Designing a nanobody against a DUF4440 domain-containing protein

The target is a DUF4440 domain-containing protein from Chloroflexota: MSEANKAVIHRWVKAINEGNADINEELFTPETDFHVPRGTASGREGRREWFLNRLTAFPDIHATIEEQIAAGNKVVSRITFRGTHNGPLGTISPTGKSVEWTIITIDQIENGRILERFGLPDRMNLYRQLGVVTDPTYR

The starting nanobody, numbered sequentially along its chain: QVQLVETGGGLVQPGGSLRLSCTASGFTISKVMVTWYRQAPGKQRELVAVIAGGGHTTNYTDSVRGRFTISRDNTKNMVYLQMNSLKPEDTAVYYCNVKGLDSWGQGTQVTVSS

Folding the sequences together gives this model.
């Protein structure tokens, strides 16, 4: 069970690395809950939007699972993203900069699908590398 | 082994249209993202349009949105870029790229000249 649940996240990462949007239909439902610091885009539709926006901003994006811990029906994953900012990212025009940032996810998995995700992306680090914010605590 | 060939470029007047084709051999493009890039002389290669693997979900850089359309024909293993209302600023060599592959074709030249 824990290895099968970890494999769900590996399938998600593989699809990101291929740019294969079918994964959003396979792993998420209309009722899937997402909890991220910047708003909660519910369900499969929110995952499609996130997927497209990241692949557009970073067409070469590559995700690596650094570690996973599974217990019961939950999987915690530490994932590193790398990419080059070659497309629009919201209101941020392409900077051409190479970036690397981490996300930690806690996923509740049932029947091979993600029913709930808490995500904690290291957005300060990403935006500092893009040159669009300064961390006031590191002068 | 894996090869990408861009065709369909040419010389066109402002306001004209061209359709570029990206032909893939050695693999099937239906489940992977395809991106069109362009590179003008003395400039860095820039994203133009993406089509996600699986289905036909697309996105564009702002300067071409509403004028260019990316599409995929899975039966022919081809991706297209329909370019309408062309401007001199669209002059560049256009390349297609398949996500996860480190190879580039020779590209196809598009020249928009008054």
């Amino acid at each position: 069970m824990s290895e099968a649940n970890k494999a769900v996240i590996h399938r998600w990462v593989k699809a990101i690395n291929e740019g294969n949007a079918d994964i959003n239909e396979e792993l998420f439902t209309p009722e899937t809950d997402f909890h991220v610091p910047r708003g909660t885009a519910s369900g499969r539709e929110g995952r499609r939007e996130w997927f497209l926006n990241r692949l557009t901003a970073f067409p070469d994006i590559h995700a690596t699972i650094e570690e996973q811990i599974a217990a019961g029906n939950k999987v915690v994953s530490r994932i590193t993203f790398r990419g080059t900012h070659n497309g629009p990212l919201g209101t941020i025009s392409p900077t051409g900069k190479s970036v690397e940032w981490t996300i930690i996810t806690i996923d509740q998995i049932e029947n091979g699908r993600i029913l709930e995700r808490f995500g904690l992306p290291d957005r300060m680090n990403l935006y500092r590398q893009l040159g669009v914010v300064t961390d006031p605590t590191y002068r | 082994q894996v090869q990408l060939v861009e065709t369909g470029g040419g010389l066109v007047q402002p306001g004209g249209s061209l359709r570029l084709s990206c032909t893939a051999s050695g693999f099937t493009i239906s489940k992977v993202m395809v991106t069109w890039y362009r590179q003008a002389p003395g400039k860095q290669r820039e994203l133009v349009a993406v089509i996600a693997g699986g289905g036909h979900t697309t996105n564009y850089t702002d300067s071409v949105r509403g004028r260019f359309t990316i599409s995929r024909d899975n039966t022919k293993n081809m991706v297209y870029l329909q370019m309408n209302s062309l401007k001199p600023e669209d002059t560049a060599v256009y390349y297609c790229n398949v996500k996860g592959l480190d190879s580039w074709g020779q590209g196809t030249q598009v020249t928009v000249s008054s």

Every structure and binding effect described here is a computed prediction, and none comes from a measurement.

1. Does Val32Ile/Gly53Tyr/Asn59Ser loosen the nanobody's hold on the target? Yes, the predicted hold is far weaker, and the starting design remains the incumbent. In that design, Val32 in CDR1 only grazes the target's Glu18 and Gly19. In CDR2, Gly53 makes backbone hydrogen bonds with the target's Gly19 and Ala21, while Asn59 rests against its Leu52 and Thr56 and hydrogen-bonds to the latter. The mutant has no reliable modelled pose. A tyrosine may crowd the close backbone pairing, or a serine may fall short of Thr56, but the swaps cannot be judged separately.

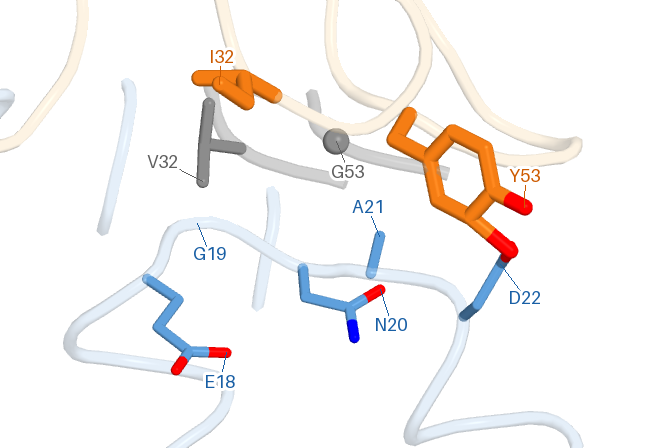
Gly53Tyr and Val32Ile near the target's Glu18 to Asp22, with old side chains in gray, new ones in orange and target residues in blue. Only one of the repeated predictions is pictured each time, with dashes for its possible hydrogen bonds; the text follows the consensus of the predictions, so the two can differ.

2. How does the Asn59Lys mutant bind compared with the incumbent? Far more weakly, by prediction, so it is dropped. This single swap leaves the model unable to place the nanobody with confidence. Asparagine's short, neutral amide fits against the target's Leu52 and hydrogen-bonds to its Thr56, and a long, charged lysine probably cannot do the same job in that space.

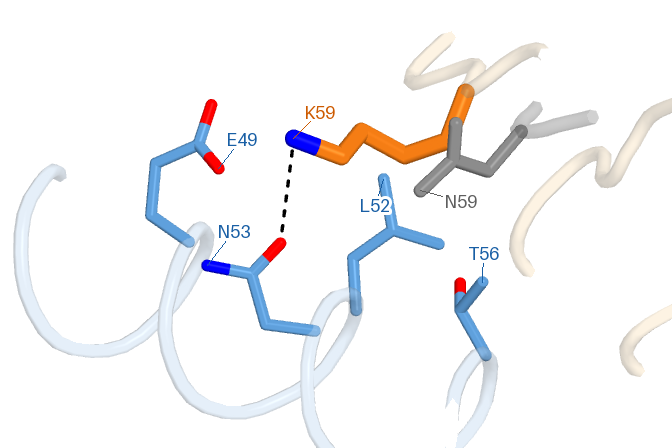
Asn59Lys beside the target's Glu49, Leu52, Asn53 and Thr56.

3. Consider Thr57Asp: does it raise, lower or preserve binding? It raises predicted binding, and the mutant becomes the incumbent. Thr57, in CDR2, lies against the target's Leu52. Aspartate keeps that contact and adds a salt bridge to the target's Arg48. The likely benefit is a negative charge placed within reach of a positive one, with no packing given up.

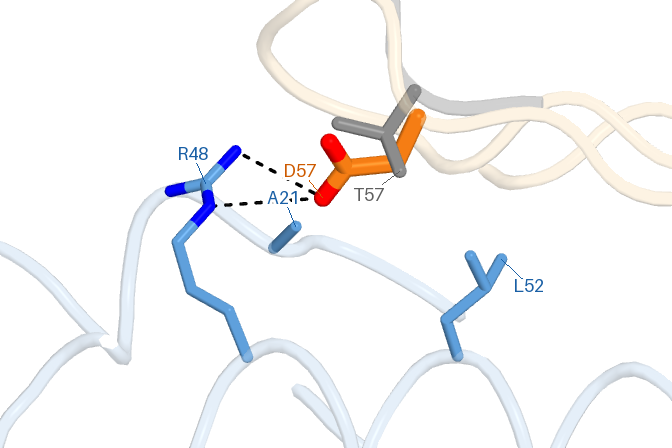
Thr57Asp with the target's Ala21, Arg48 and Leu52.

4. Is binding preserved, improved or reduced after Thr35Val/Gly55Ile/Thr58Asn? It is about preserved in the prediction, and the incumbent stays. Binder positions 35 and 58 only brush the target's Pro59 and Leu52, respectively, before and after. Gly55 in CDR2 has no lasting contact, whereas isoleucine there reaches the target's Ala21, Asp22 and Glu25, with a backbone hydrogen bond to Asp22. Elsewhere, the binder's Leu47 trades contact with the target's Gly87 for a backbone hydrogen bond with its Asn86, and the binder's Met33 loses one with the target's Glu18. The gains and losses may simply cancel.

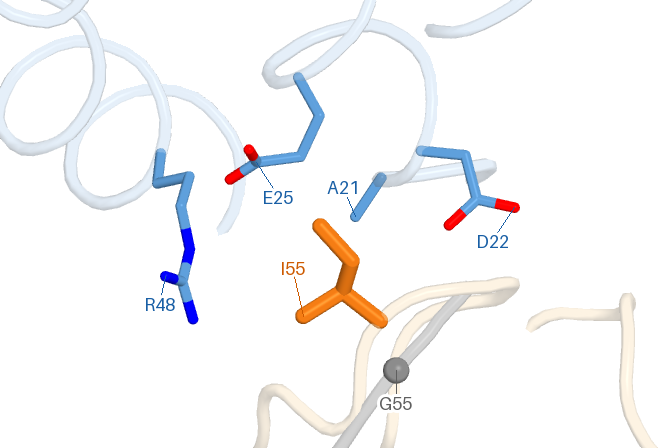
Gly55Ile with the target's Ala21, Asp22, Glu25 and Arg48.

5. Is the Ala52Leu mutant an improvement or a regression? A predicted improvement, and it takes over as the incumbent. The binder's Ala52, in CDR2, hardly reaches the target's Gly19 and Ala21. Leucine extends into a hydrophobic patch formed by the target's Ala21, Phe51, Leu52 and Leu55. In this setting, covering that patch seems to outweigh the loss of the backbone hydrogen bond between the binder's Met33 and the target's Glu18.

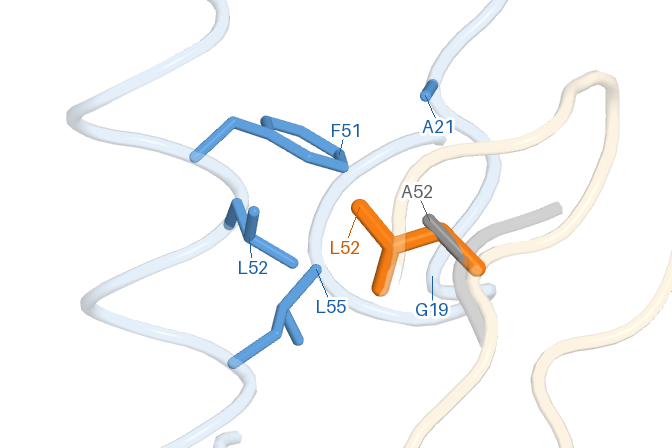
Ala52Leu among the target's Gly19, Ala21, Phe51, Leu52 and Leu55.

6. Is Met33Ala an upgrade? No, it is a predicted downgrade and is set aside. Met33, in CDR1, spans the target's Gly19, Leu55 and Pro59. Alanine keeps only Gly19, adding a backbone hydrogen bond to it. The binder's Leu52 also slips off the target's Phe51 and Leu55, and its Gly53 loses the hydrogen bond with Gly19. New contacts from the binder's Thr35, Gly53 and Lys99 apparently do not make up for the thinner hydrophobic packing here.

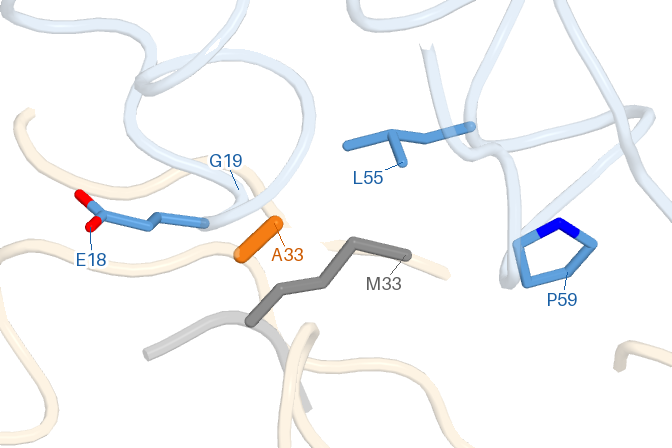
Met33Ala with the target's Glu18, Gly19, Leu55 and Pro59.

7. Does Ser30Glu weaken the hold on the target? No, the predicted hold is essentially unaffected, and the incumbent keeps its place. Neither serine nor glutamate at this CDR1 position makes a lasting contact with the target, so the new charge presumably has nothing close enough to attract or repel.

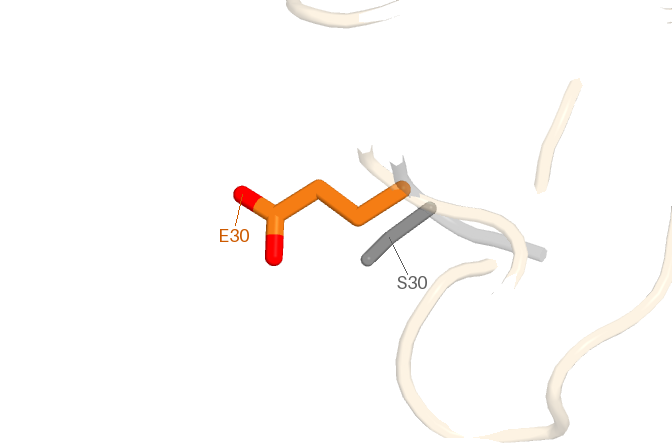
Ser30Glu, with no target residue near enough to be drawn.

8. How does Met33Asn/Gly53Leu/Asp57Phe compare with the incumbent? It is predicted to bind far more weakly and is discarded. The binder's Asn33 touches the target's Gly19 but gives up Leu55 and Pro59. Its Leu53 leans on the target's Asn20 and keeps the backbone hydrogen bond with Ala21, but not the one with Gly19. Its Phe57 lies against the target's Ala21 and Arg48, with no charge to form the salt bridge. Hydrophobic packing, backbone pairing and charge pairing all suffer together, so no one swap can take the blame.

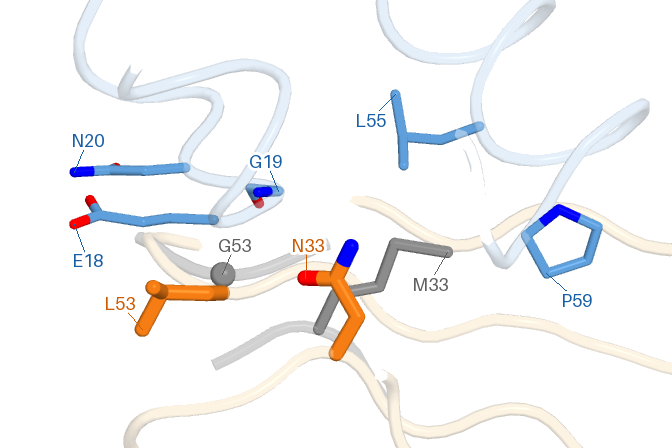
Gly53Leu and Met33Asn near the target's Glu18, Gly19, Asn20, Leu55 and Pro59.

9. Take Val32Arg/Met33Ala/Gly55Thr: does it raise, lower or preserve binding? It raises computed binding, and all three swaps pass into the new incumbent. Binder positions 32 and 55 previously had no stable contact, but now Arg32 rests on the target's Glu18 and Thr55 on its Ala21. The binder's Ala33 gives up the target's Leu55 and Pro59, keeps Gly19 and forms a backbone hydrogen bond with Glu18. Nearby, the binder's Lys31 meets the target's Asn20, and its Thr35 meets Pro59. Since Met33Ala alone was unfavorable, the gain likely depends on one or both of its companions, perhaps through a reseating of CDR1.

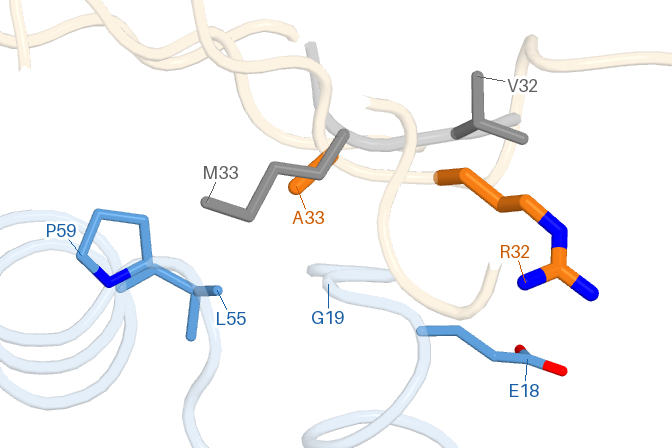
Met33Ala and Val32Arg with the target's Glu18, Gly19, Leu55 and Pro59.

10. Is binding preserved, improved or reduced by Arg32His? Predicted binding is roughly preserved, so the incumbent keeps Arg32. Histidine lies against the target's Glu18 just as arginine does. Because histidine is usually uncharged, this suggests that a full positive charge is not required here, even beside a glutamate.

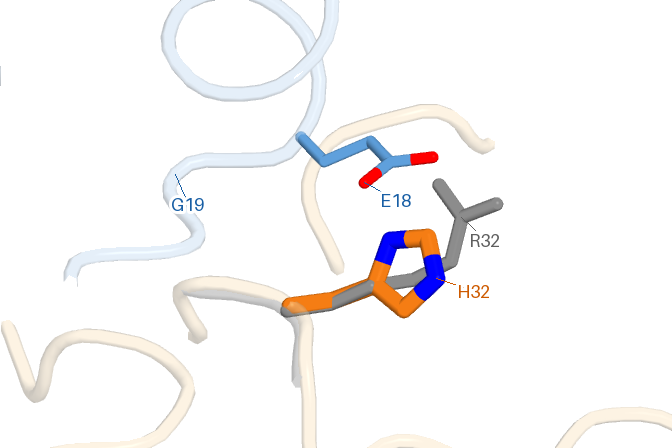
Arg32His beside the target's Glu18 and Gly19.

11. Is Ala33Tyr/Thr35His/Lys99Thr an improvement or a regression? A large predicted regression, which leaves the incumbent in place. The mutant yields no trustworthy pose. In the incumbent, Lys99 of CDR3 hydrogen-bonds to the backbone of the target's Asn17 and Ile61, and also lies along its Glu18, Leu55, Pro59 and Asp60. Lysine's long stem and terminal amine suit backbone carbonyls that threonine is probably too short to reach. However, the rings at binder positions 33 and 35 could also crowd the target's Gly19 and Pro59, so the cause remains open.

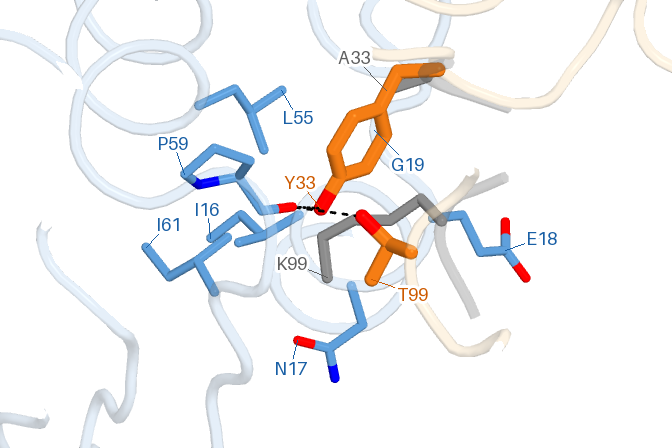
Lys99Thr and Ala33Tyr near the target's Asn17, Glu18, Gly19, Leu55, Pro59 and Ile61.

12. Is Gly54Asp an upgrade? No, the prediction is a downgrade, and the glycine stays. Gly54, in CDR2, only skims the target's Asn20 and Asp22. Aspartate presses against Asp22, bringing two negative charges together. The binder's Lys31 loses contact with the target's Asn20, and its Gly53 loses the backbone hydrogen bond with Ala21. Repulsion is a plausible cause, though the loop may also miss glycine's flexibility.

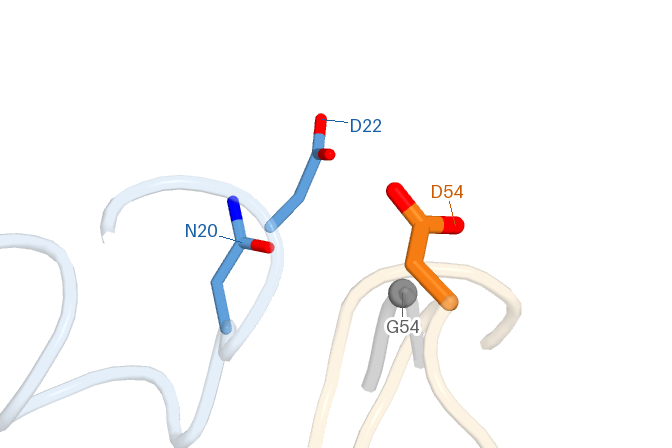
Gly54Asp next to the target's Asn20 and Asp22.

13. Does Gly100Ala reduce the hold on the target? No, the modelled hold is much the same, and the swap is not kept. Both glycine and alanine at this CDR3 position make only glancing contact with the target's Asn17, so there appears to be room for a methyl group but no reward for it. The binder's Arg32 comes off the target's Glu18 without evident cost, hinting that this contact is not essential.

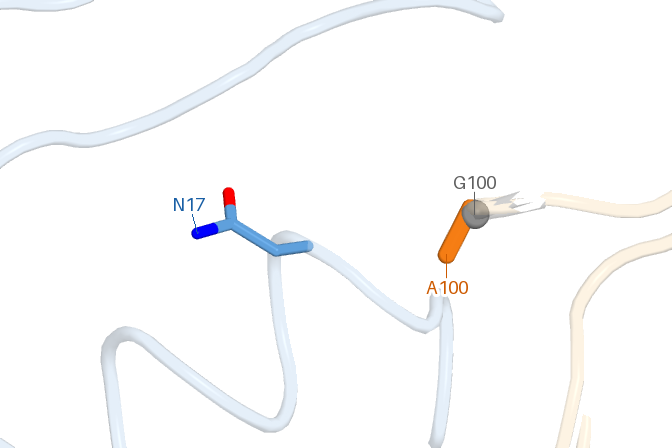
Gly100Ala near the target's Asn17.

14. How does the Leu52Ala mutant bind relative to the incumbent? About equally well in the prediction, so leucine is retained. Going back to alanine gives up the packing against the target's Ala21, Phe51, Leu52 and Leu55, and the binder's Lys99 loses some contacts too. In exchange, the binder's Ala33 reaches the target's Leu55, and its Asp57 packs against Arg48. The contacts do not fully explain the tie, but leucine's earlier advantage seems to depend on the surrounding binder residues, which have since changed.

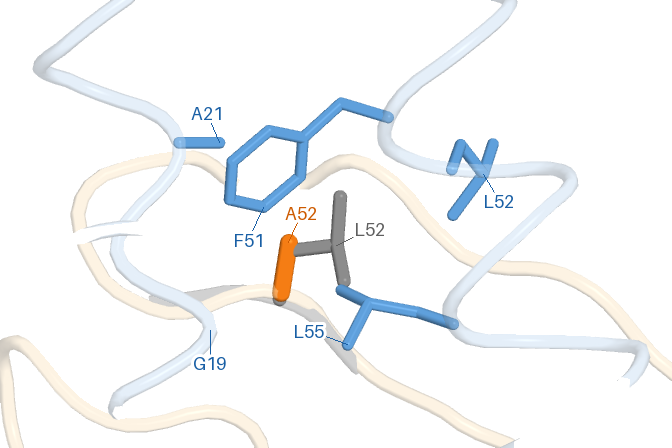
Leu52Ala among the target's Gly19, Ala21, Phe51, Leu52 and Leu55.

15. What about Thr55Ser: does it raise, lower or preserve binding? It more or less preserves predicted binding, and the incumbent stands. Threonine rests on the target's Ala21, while serine, one methyl group smaller, scarcely reaches it. That bit of packing appears to be worth little on its own.

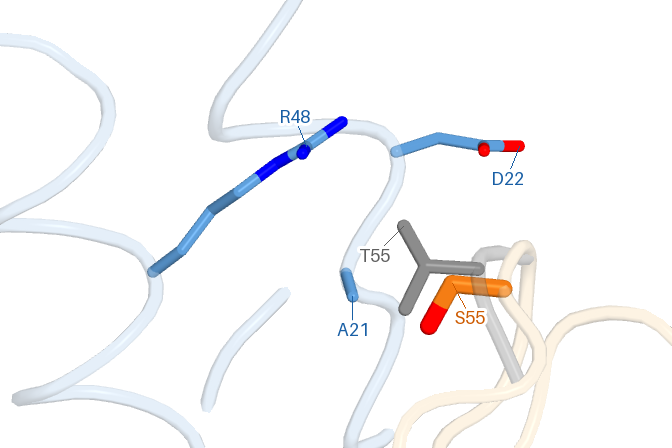
Thr55Ser with the target's Ala21, Asp22 and Arg48.

16. Is binding preserved, improved or reduced following Gly54Glu? It is predicted to be reduced, and the mutant is dropped. Where glycine makes only light contact, glutamate puts a negative charge against the target's Asp22, as aspartate did. The binder's Lys31 again leaves the target's Asn20, its Leu52 leaves Leu55, and its Gly53 loses the hydrogen bond with Gly19. Two acids of different lengths faring alike supports the idea of repulsion, although both also remove the glycine.

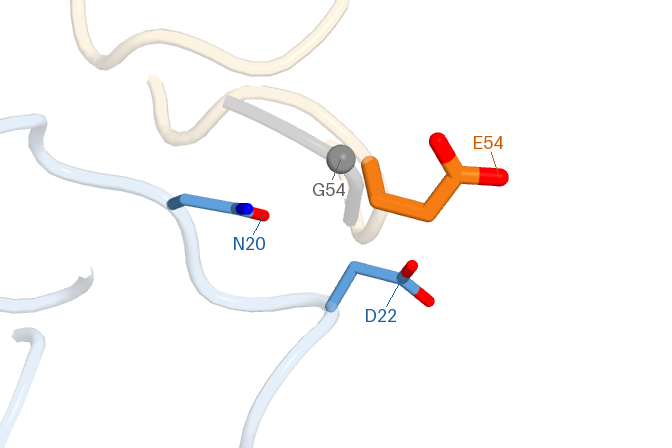
Gly54Glu next to the target's Asn20 and Asp22.

The best design overall is mutant 9, which differs from the start by Val32Arg/Met33Ala/Ala52Leu/Gly55Thr/Thr57Asp. It is predicted to bind far better than the starting nanobody, with a confidently modelled interface.

Its sequence is: QVQLVETGGGLVQPGGSLRLSCTASGFTISKRAVTWYRQAPGKQRELVAVILGGTHDTNYTDSVRGRFTISRDNTKNMVYLQMNSLKPEDTAVYYCNVKGLDSWGQGTQVTVSS

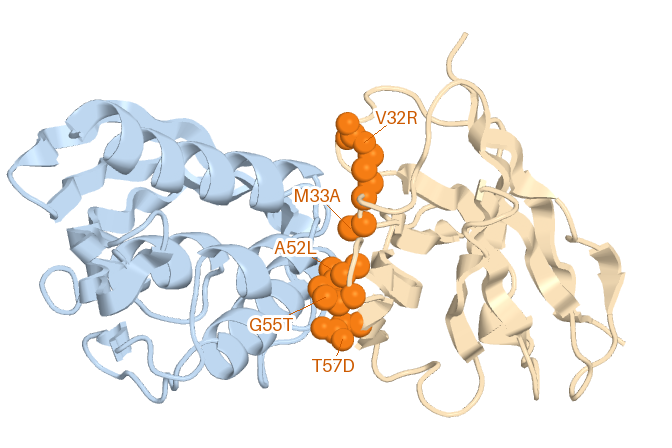
The whole final complex, with the target in pale blue, the binder in pale orange and the side chains that differ from the start as orange spheres.

So what does this target want from a binder? The predictions favor an aspartate at binder position 57 to pair with the target's Arg48, and a compact asparagine at 59 to hydrogen-bond with its Thr56. They favor keeping Gly53, whose backbone pairs with the target's Gly19 and Ala21, and Lys99, which reaches the backbone of its Asn17 and Ile61, though neither was swapped alone. The binder's Lys31 forms a salt bridge with the target's Asp22, and its framework residues Tyr37 and Leu47 cover the area around the target's Pro59 and Asn86.

Hydrophobic coverage near the target's Phe51 and Leu55 depends on context. Leucine at binder position 52 helps alongside Met33 but is dispensable in the final design, and Ala33 is favored only as part of the set with Arg32 and Thr55. Binder positions 30, 32, 55 and 100 tolerate the single swaps tried there. The predictions argue against lysine at binder position 59, against an acid at 54 facing the target's Asp22, and against combinations that put bulk at 53 or replace Lys99 while crowding CDR1.